Researcher: The target is the chaperone NapD from Telmatospirillum: MSPKGPTSVRIGKFVEEEHRRWRDEGANLCGVLVLADPDRAQGVGAALAAMPGIEVHRIEDDGRLIVTIEDTDEEWAGQILTRLPTVEGVLATSLVYHHCE

The starting nanobody, numbered sequentially along its chain, is: QVQLVESGGGVVQAGGSLRLSCAASGSNFRILEMAWYRQAPGNVRRLVAAIIVGDGSTNYEDSVRGRFTISRDNAENTVSLQMNSLKPEDTAIYYCNVIYLYRGSRGLDLSWGQGTQVTVSS

In silico complex, binder last:
Amino acid sequence: MSPKGPTSVRIGKFVEEEHRRWRDEGANLCGVLVLADPDRAQGVGAALAAMPGIEVHRIEDDGRLIVTIEDTDEEWAGQILTRLPTVEGVLATSLVYHHCE
Amino acid sequence: QVQLVESGGGVVQAGGSLRLSCAASGSNFRILEMAWYRQAPGNVRRLVAAIIVGDGSTNYEDSVRGRFTISRDNAENTVSLQMNSLKPEDTAIYYCNVIYLYRGSRGLDLSWGQGTQVTVSS
Repeated sequence: MSPKGPTSVRIGKFVEEEHRRWRDEGANLCGVLVLADPDRAQGVGAALAAMPGIEVHRIEDDGRLIVTIEDTDEEWAGQILTRLPTVEGVLATSLVYHHCE
Repeated sequence: QVQLVESGGGVVQAGGSLRLSCAASGSNFRILEMAWYRQAPGNVRRLVAAIIVGDGSTNYEDSVRGRFTISRDNAENTVSLQMNSLKPEDTAIYYCNVIYLYRGSRGLDLSWGQGTQVTVSS
């Protein structure tokens, strides 16, 4: 899975649009597919799991990681999502699920 | 866990077409993304095409763009891959993959099919 192109634009627009709602409406949960080099995926998983709001559900042999992101006291899930590409070893991210209560 | 049943593989001459199908079954699940991957002998499994259920956006490997089309039927939890203008380089085992939720937000997981062979002869 590669989130290049249309997926990358979609995440940016998603974050802009939903940031306004978060301030007014409540808790967010995002399901995210993260692509990493396969030989670095375990280290990426550990780094992601250390970030507040992130839970790692699967790490696949092909370098895909399946994670969820929730709001924290300090920032909403969309802000956390935009920081995932900055984690060393992350090649791409794709938003596959969003729920707001 | 979601079970996947693939069909449609086979042998075809170069320039031909095949349509792969994958049906997802199980209880209390919601599919978030459906995809096809392929693995040629001696190579790693790589993405061919994916479709996100929520907004229908698709992603394709560059080498298949314009020749392959991924589509889904939400009523039957089925994803298909229409493969046109097939080349010998498309020969591989093709795997269906889904990312899904169980009931509740913390049941995010994935499943793989057993794979279906596609062989394109020149």

Modeller: Every structure here is predicted, and every verdict on binding comes from scoring those models, not from measurement.

Researcher: The first candidate is I99→D in CDR3. The isoleucine rests against target L33 and I66. What happens?

Modeller: It scores below the starting design, which remains the reference. The model finds no reliable binding pose, probably because a carboxylate must shed water to sit on these hydrophobic residues and gets nothing in return.

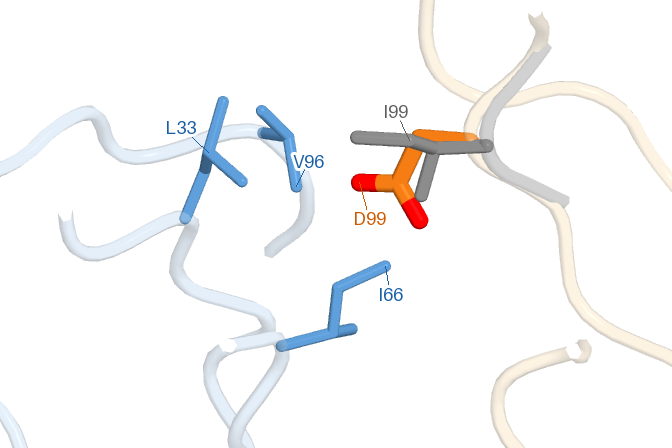
I99→D overlaid on the earlier pose near target L33, I66 and V96, with the old side chain gray, the new one orange and the target blue. Each close-up shows one of several predicted models, with close polar atoms joined by dashes; only those that persist from model to model count as bonds in the text.

Researcher: What about L108→Y, also in CDR3? That leucine touches target I66 and T68.

Modeller: The mutation is expected to hurt. The nanobody's placement becomes uncertain, perhaps because a rigid ring is too bulky to lie against the target's strands here.

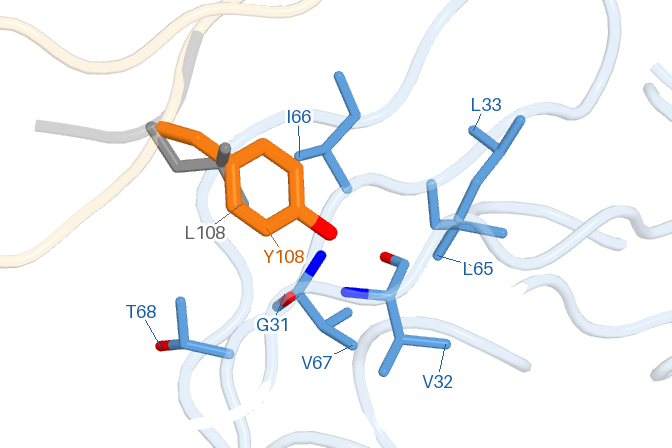
L108→Y superimposed on the earlier pose, near target G31, I66 and T68.

Researcher: Next come R106→K, G107→T and L108→M together. R106 forms salt bridges with target E55 and E70, G107 has no steady partner, and L108 lies on I66 and T68.

Modeller: This candidate scores far above the start and becomes the reference. K106 keeps the E70 bridge and leans on target L29, T107 meets target H57, and M108 spreads across G31, H57, I66 and T68. The backbones of K106 and M108 both hydrogen-bond to H57. Elsewhere, binder R30 reaches target Y97 and binder I52 reaches V96. The loop seems to seat more closely, though no single mutation can take the credit.

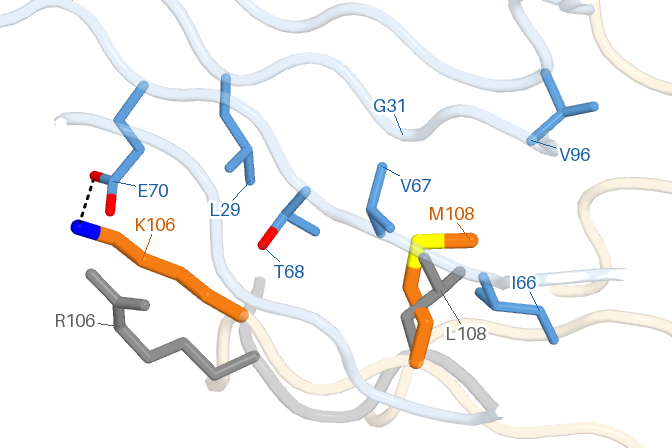
L108→M and R106→K with target L29, G31, I66, T68 and E70.

Researcher: From that reference, how does L101→F fare? This CDR3 leucine sits against target Y97.

Modeller: It comes out far behind in the prediction. The ring touches Y97 and L29, but binder I52 leaves V96, and K106 loses its H57 hydrogen bond and its packing against E70, while gaining a salt bridge to target E101. Making room for the ring may displace the neighbouring contacts.

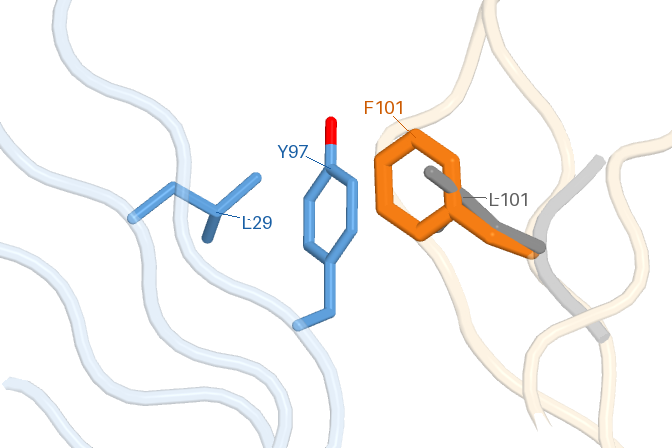
L101→F beside target L29 and Y97.

Researcher: Take L32→Y, I99→E and T107→D. L32, in CDR1, contacts target V96 and Y97, I99 covers L33 and I66, and T107 touches H57.

Modeller: The combination is predicted to be strongly deleterious, and no convincing complex emerges. Glutamate at 99 plausibly suffers as aspartate did, but the other mutations could contribute too.

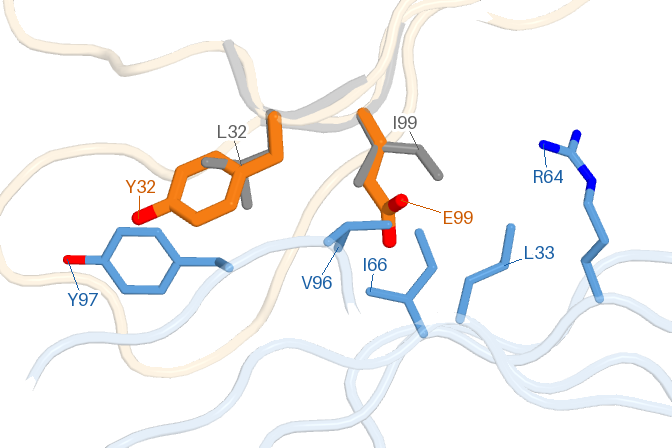
L32→Y and I99→E mapped onto the earlier pose, near target L33, I66, V96 and Y97.

Researcher: And L32→W alone, replacing the leucine against target V96 and Y97?

Modeller: That is far inferior by the score, with no dependable pose. Tryptophan is hydrophobic too, so size or shape is the likelier problem.

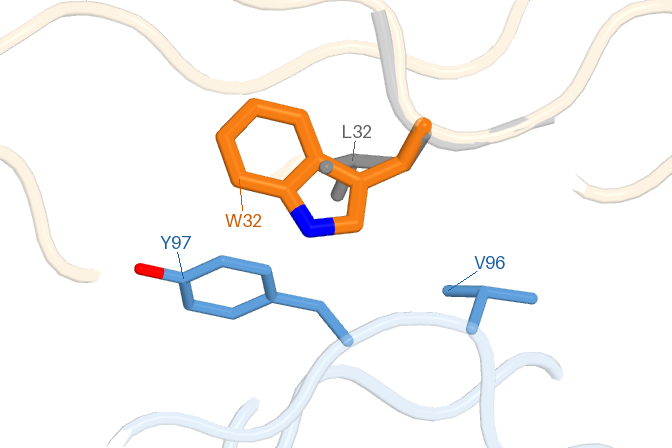
L32→W overlaid on the earlier pose beside target V96 and Y97.

Researcher: What does L101→I do, where the leucine meets target Y97?

Modeller: It is predicted to be neutral, so the reference keeps leucine. Isoleucine preserves the Y97 contact, suggesting that this spot accepts a similarly sized aliphatic chain with different branching.

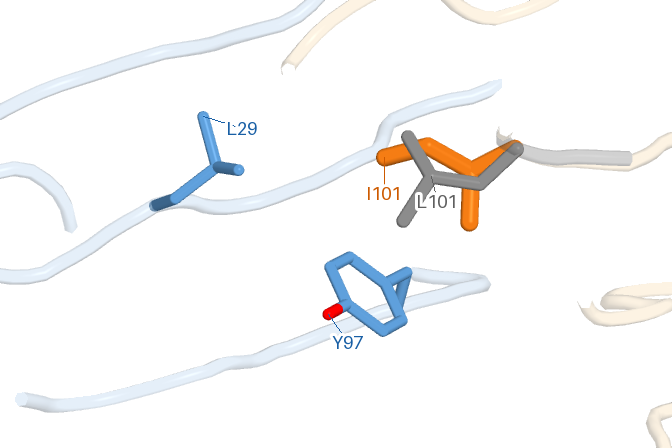
L101→I with target L29 and Y97.

Researcher: Now I52→Y, I99→L and M108→F. I52, in CDR2, touches target V96, I99 rests on L33 and I66, and M108 spans G31, H57, I66 and T68.

Modeller: The candidate scores far below the reference, and its docking is uncertain. Phenylalanine at 108 may crowd the surface, as tyrosine seemed to, but its effect can't be separated from the rest.

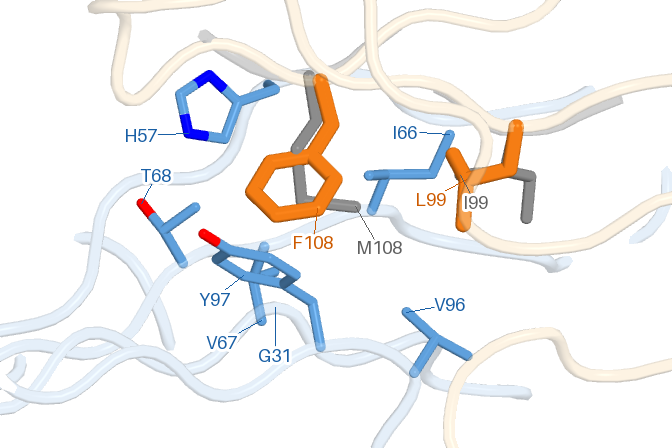
M108→F and I99→L near target G31, H57, I66, T68 and V96.

Researcher: How about L32→D with D109→F? L32 lies against target V96 and Y97, while D109, in CDR3, pairs with target R58.

Modeller: They are expected to hurt badly. No trustworthy pose remains. One mutation brings charge to a hydrophobic contact and the other removes a salt bridge's acidic partner, so either could be responsible.

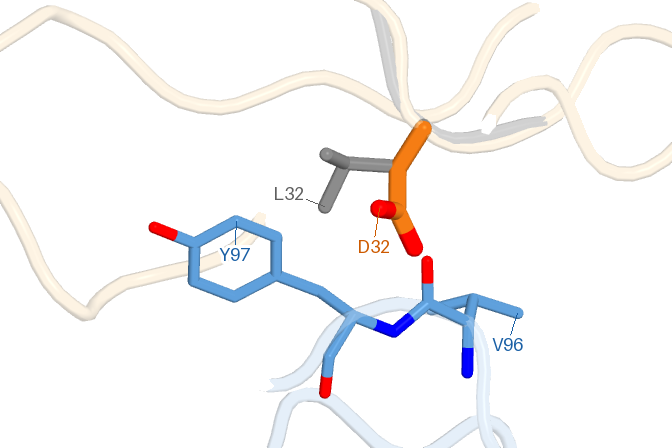
L32→D placed on the earlier pose, next to target V96 and Y97.

Researcher: Consider L32→N, N97→R and L101→M. L32 touches target V96 and Y97, binder N97 in CDR3 hydrogen-bonds to target R64, and L101 also touches Y97.

Modeller: This set falls far behind in the prediction, without a settled binding mode. Arginine at 97 would face another positive charge, and asparagine at 32 offers little hydrophobic surface. Both are plausible causes, and the methionine can't be judged from this mixture.

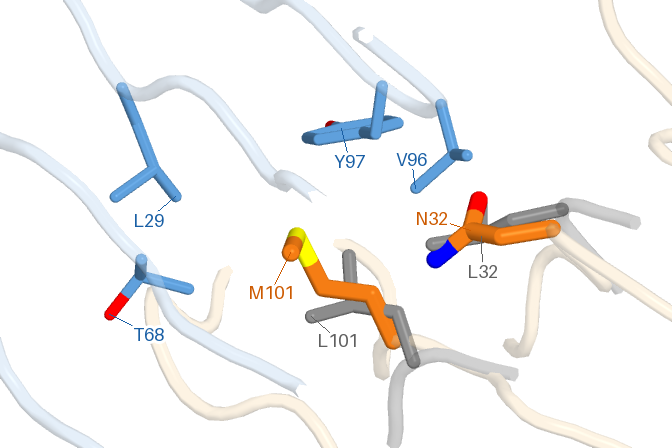
L32→N and L101→M with target L29, T68, V96 and Y97.

Researcher: What about L110→I in CDR3? The leucine contacts target R58, E60 and I66, and its backbone hydrogen-bonds to R58.

Modeller: It scores far below the reference. Isoleucine keeps E60 and I66 but loses R58 entirely, while binder L47 picks up target M1. Branching next to the backbone may shift the loop, although the contacts don't fully explain so large a drop.

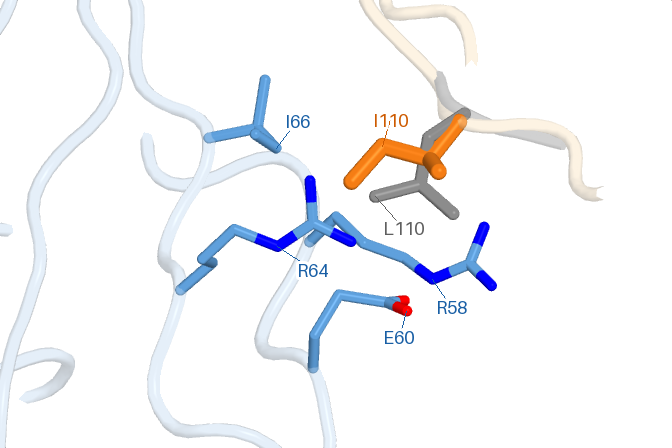
L110→I among target R58, E60, R64 and I66.

Researcher: In CDR2, D55 forms a salt bridge with target R10. How does D55→K compare?

Modeller: The reversal is predicted to be deleterious. Lysine only grazes target P6 and T7. The bridge is gone, and the new positive charge may also be repelled by R10.

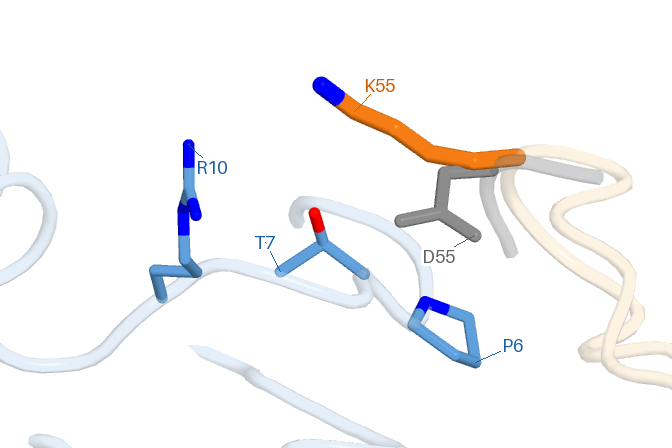
D55→K near target P6, T7 and R10.

Researcher: Next is S57→Y, M108→L and L110→Y. Binder S57, in CDR2, just brushes target R10. M108 covers G31, H57, I66 and T68, and L110 meets R58, E60 and I66.

Modeller: By the score it is far inferior, and the model can't place it with confidence. Leucine at 108 was compatible with a pose in the starting design, so the tyrosines are the likelier culprits, though neither is isolated.

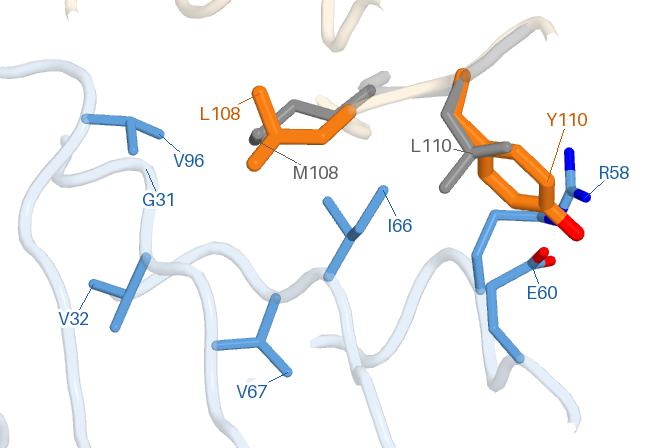
M108→L and L110→Y superimposed on the earlier pose, near target G31, R58, E60 and I66.

Researcher: And D55→S, at the aspartate that pairs with target R10?

Modeller: It scores level with the reference, which retains D55. Serine makes no lasting target contact, so that salt bridge appears dispensable. Lysine's penalty therefore more likely came from its own charge or length.

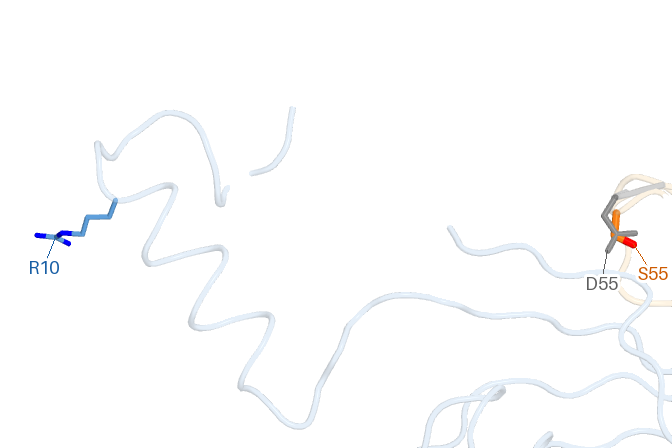
D55→S beside target R10.

Researcher: Suppose M108→D, D109→W and L110→Y come together. M108 lies over target G31, H57, I66 and T68, D109 pairs with R58, and L110 contacts R58, E60 and I66.

Modeller: That is expected to hurt severely, and no credible pose is found. The stretch gains a charge at a packing position, loses a salt-bridge partner and takes on bulky rings. Any of these might unseat it.

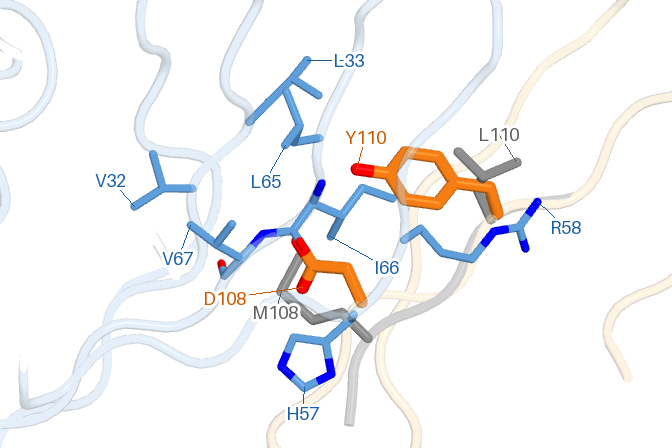
M108→D and L110→Y overlaid on the earlier pose, near target L33, H57, R58 and I66.

Researcher: What of L101→N with M108→H? L101 touches target Y97, and M108 sits on G31, H57, I66 and T68.

Modeller: The pair comes out well behind in the prediction, with the complex poorly defined. Both mutations put polar groups where nonpolar chains were packed, which probably costs hydrophobic contact. Their shares are unknown.

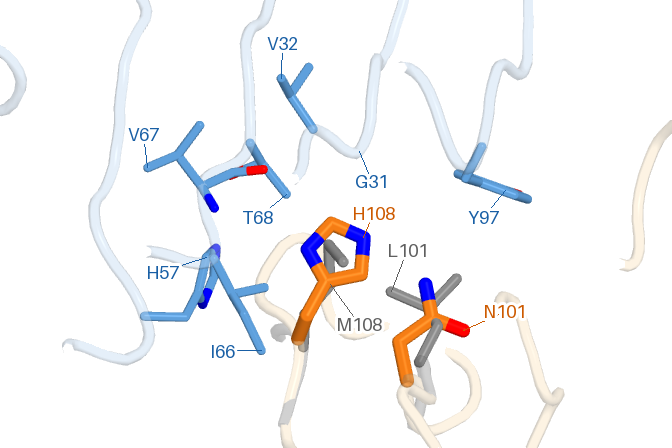
M108→H and L101→N mapped onto the earlier pose, near target H57, I66, T68 and Y97.

Researcher: How does L101→M do by itself, replacing the leucine on target Y97?

Modeller: It is predicted to be beneficial and becomes the reference, alongside K106, T107 and M108. Methionine contacts both Y97 and L29. Phenylalanine reached them too, so the advantage may lie in a slim, flexible chain that fits without disturbing its neighbours as much.

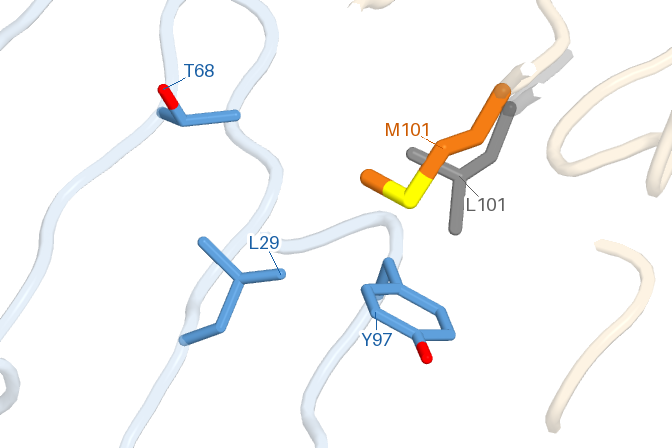
L101→M with target L29, T68 and Y97.

Researcher: On that background, what about L110→K? The leucine rests against target R58, E60 and I66.

Modeller: It scores far below the new reference and yields no reliable pose. Although E60 might seem a suitable partner, target R58 and R64 are nearby and may repel the lysine.

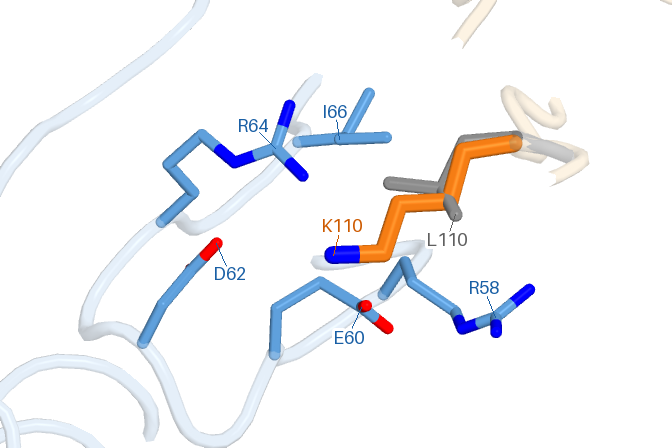
L110→K placed on the earlier pose, among target R58, E60, D62, R64 and I66.

Researcher: Then I52→L with L110→S? I52 touches target V96, and L110 lies against R58, E60 and I66.

Modeller: This candidate is superior by the score and becomes the reference. L52 keeps the V96 contact, while S110 trades leucine's packing for a hydrogen bond to target R64. Framework R45 gains a salt bridge with target D62, though L32 slips off V96 and M101 off L29. A small hydroxyl may suit this charged patch, but neither mutation appears alone, so the gain belongs to the pair.

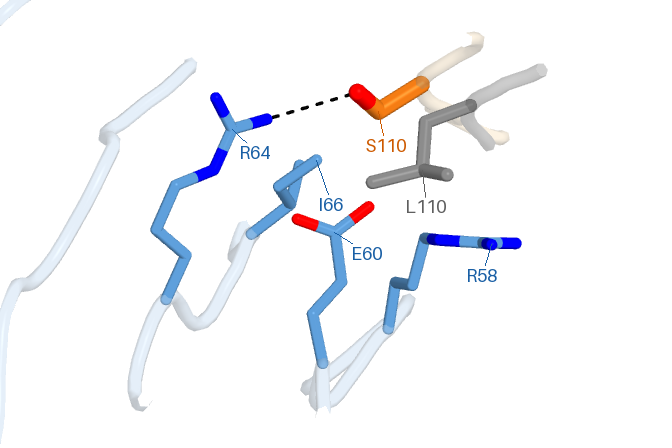
L110→S among target R58, E60, R64 and I66.

Researcher: Which design is best overall?

Modeller: That last one, carrying I52→L, L101→M, R106→K, G107→T, L108→M and L110→S. It scores far above the start, with a confidently predicted interface. Its sequence is: QVQLVESGGGVVQAGGSLRLSCAASGSNFRILEMAWYRQAPGNVRRLVAAILVGDGSTNYEDSVRGRFTISRDNAENTVSLQMNSLKPEDTAIYYCNVIYMYRGSKTMDSSWGQGTQVTVSS

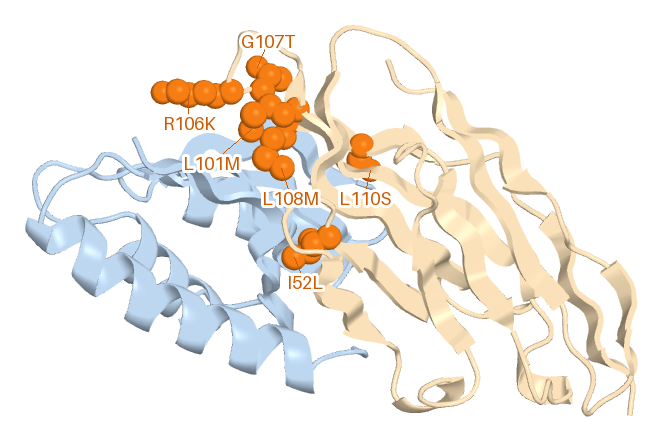
The final complex, with the target pale blue, the binder pale orange and the side chains that differ from the start as orange spheres.

Researcher: So what does this target want from a binder?

Modeller: The predictions favor aliphatic side chains on its strands. Binder I99 covers target L33, I66 and V96, and M108 lies over G31, H57, I66 and T68. L32 and M101 meet target Y97, which also hydrogen-bonds to binder R30, while L52 meets V96. At 101, methionine does best, with leucine and isoleucine tolerated.

Around that core, they favor matching polar partners. Binder K106 pairs with target E70, D109 with R58, and R45 with D62. Binder Y37, N97 and S110 hydrogen-bond to target R64, and W112 to E60. The acid at binder position 55 appears optional.

They disfavor aromatic rings at 32, 101 and 108, aspartate at 99, lysine at 55 or 110, and isoleucine at 110. Polar replacements at 32, 101 and 108, and loss of D109, also look risky, though those appear only in combinations.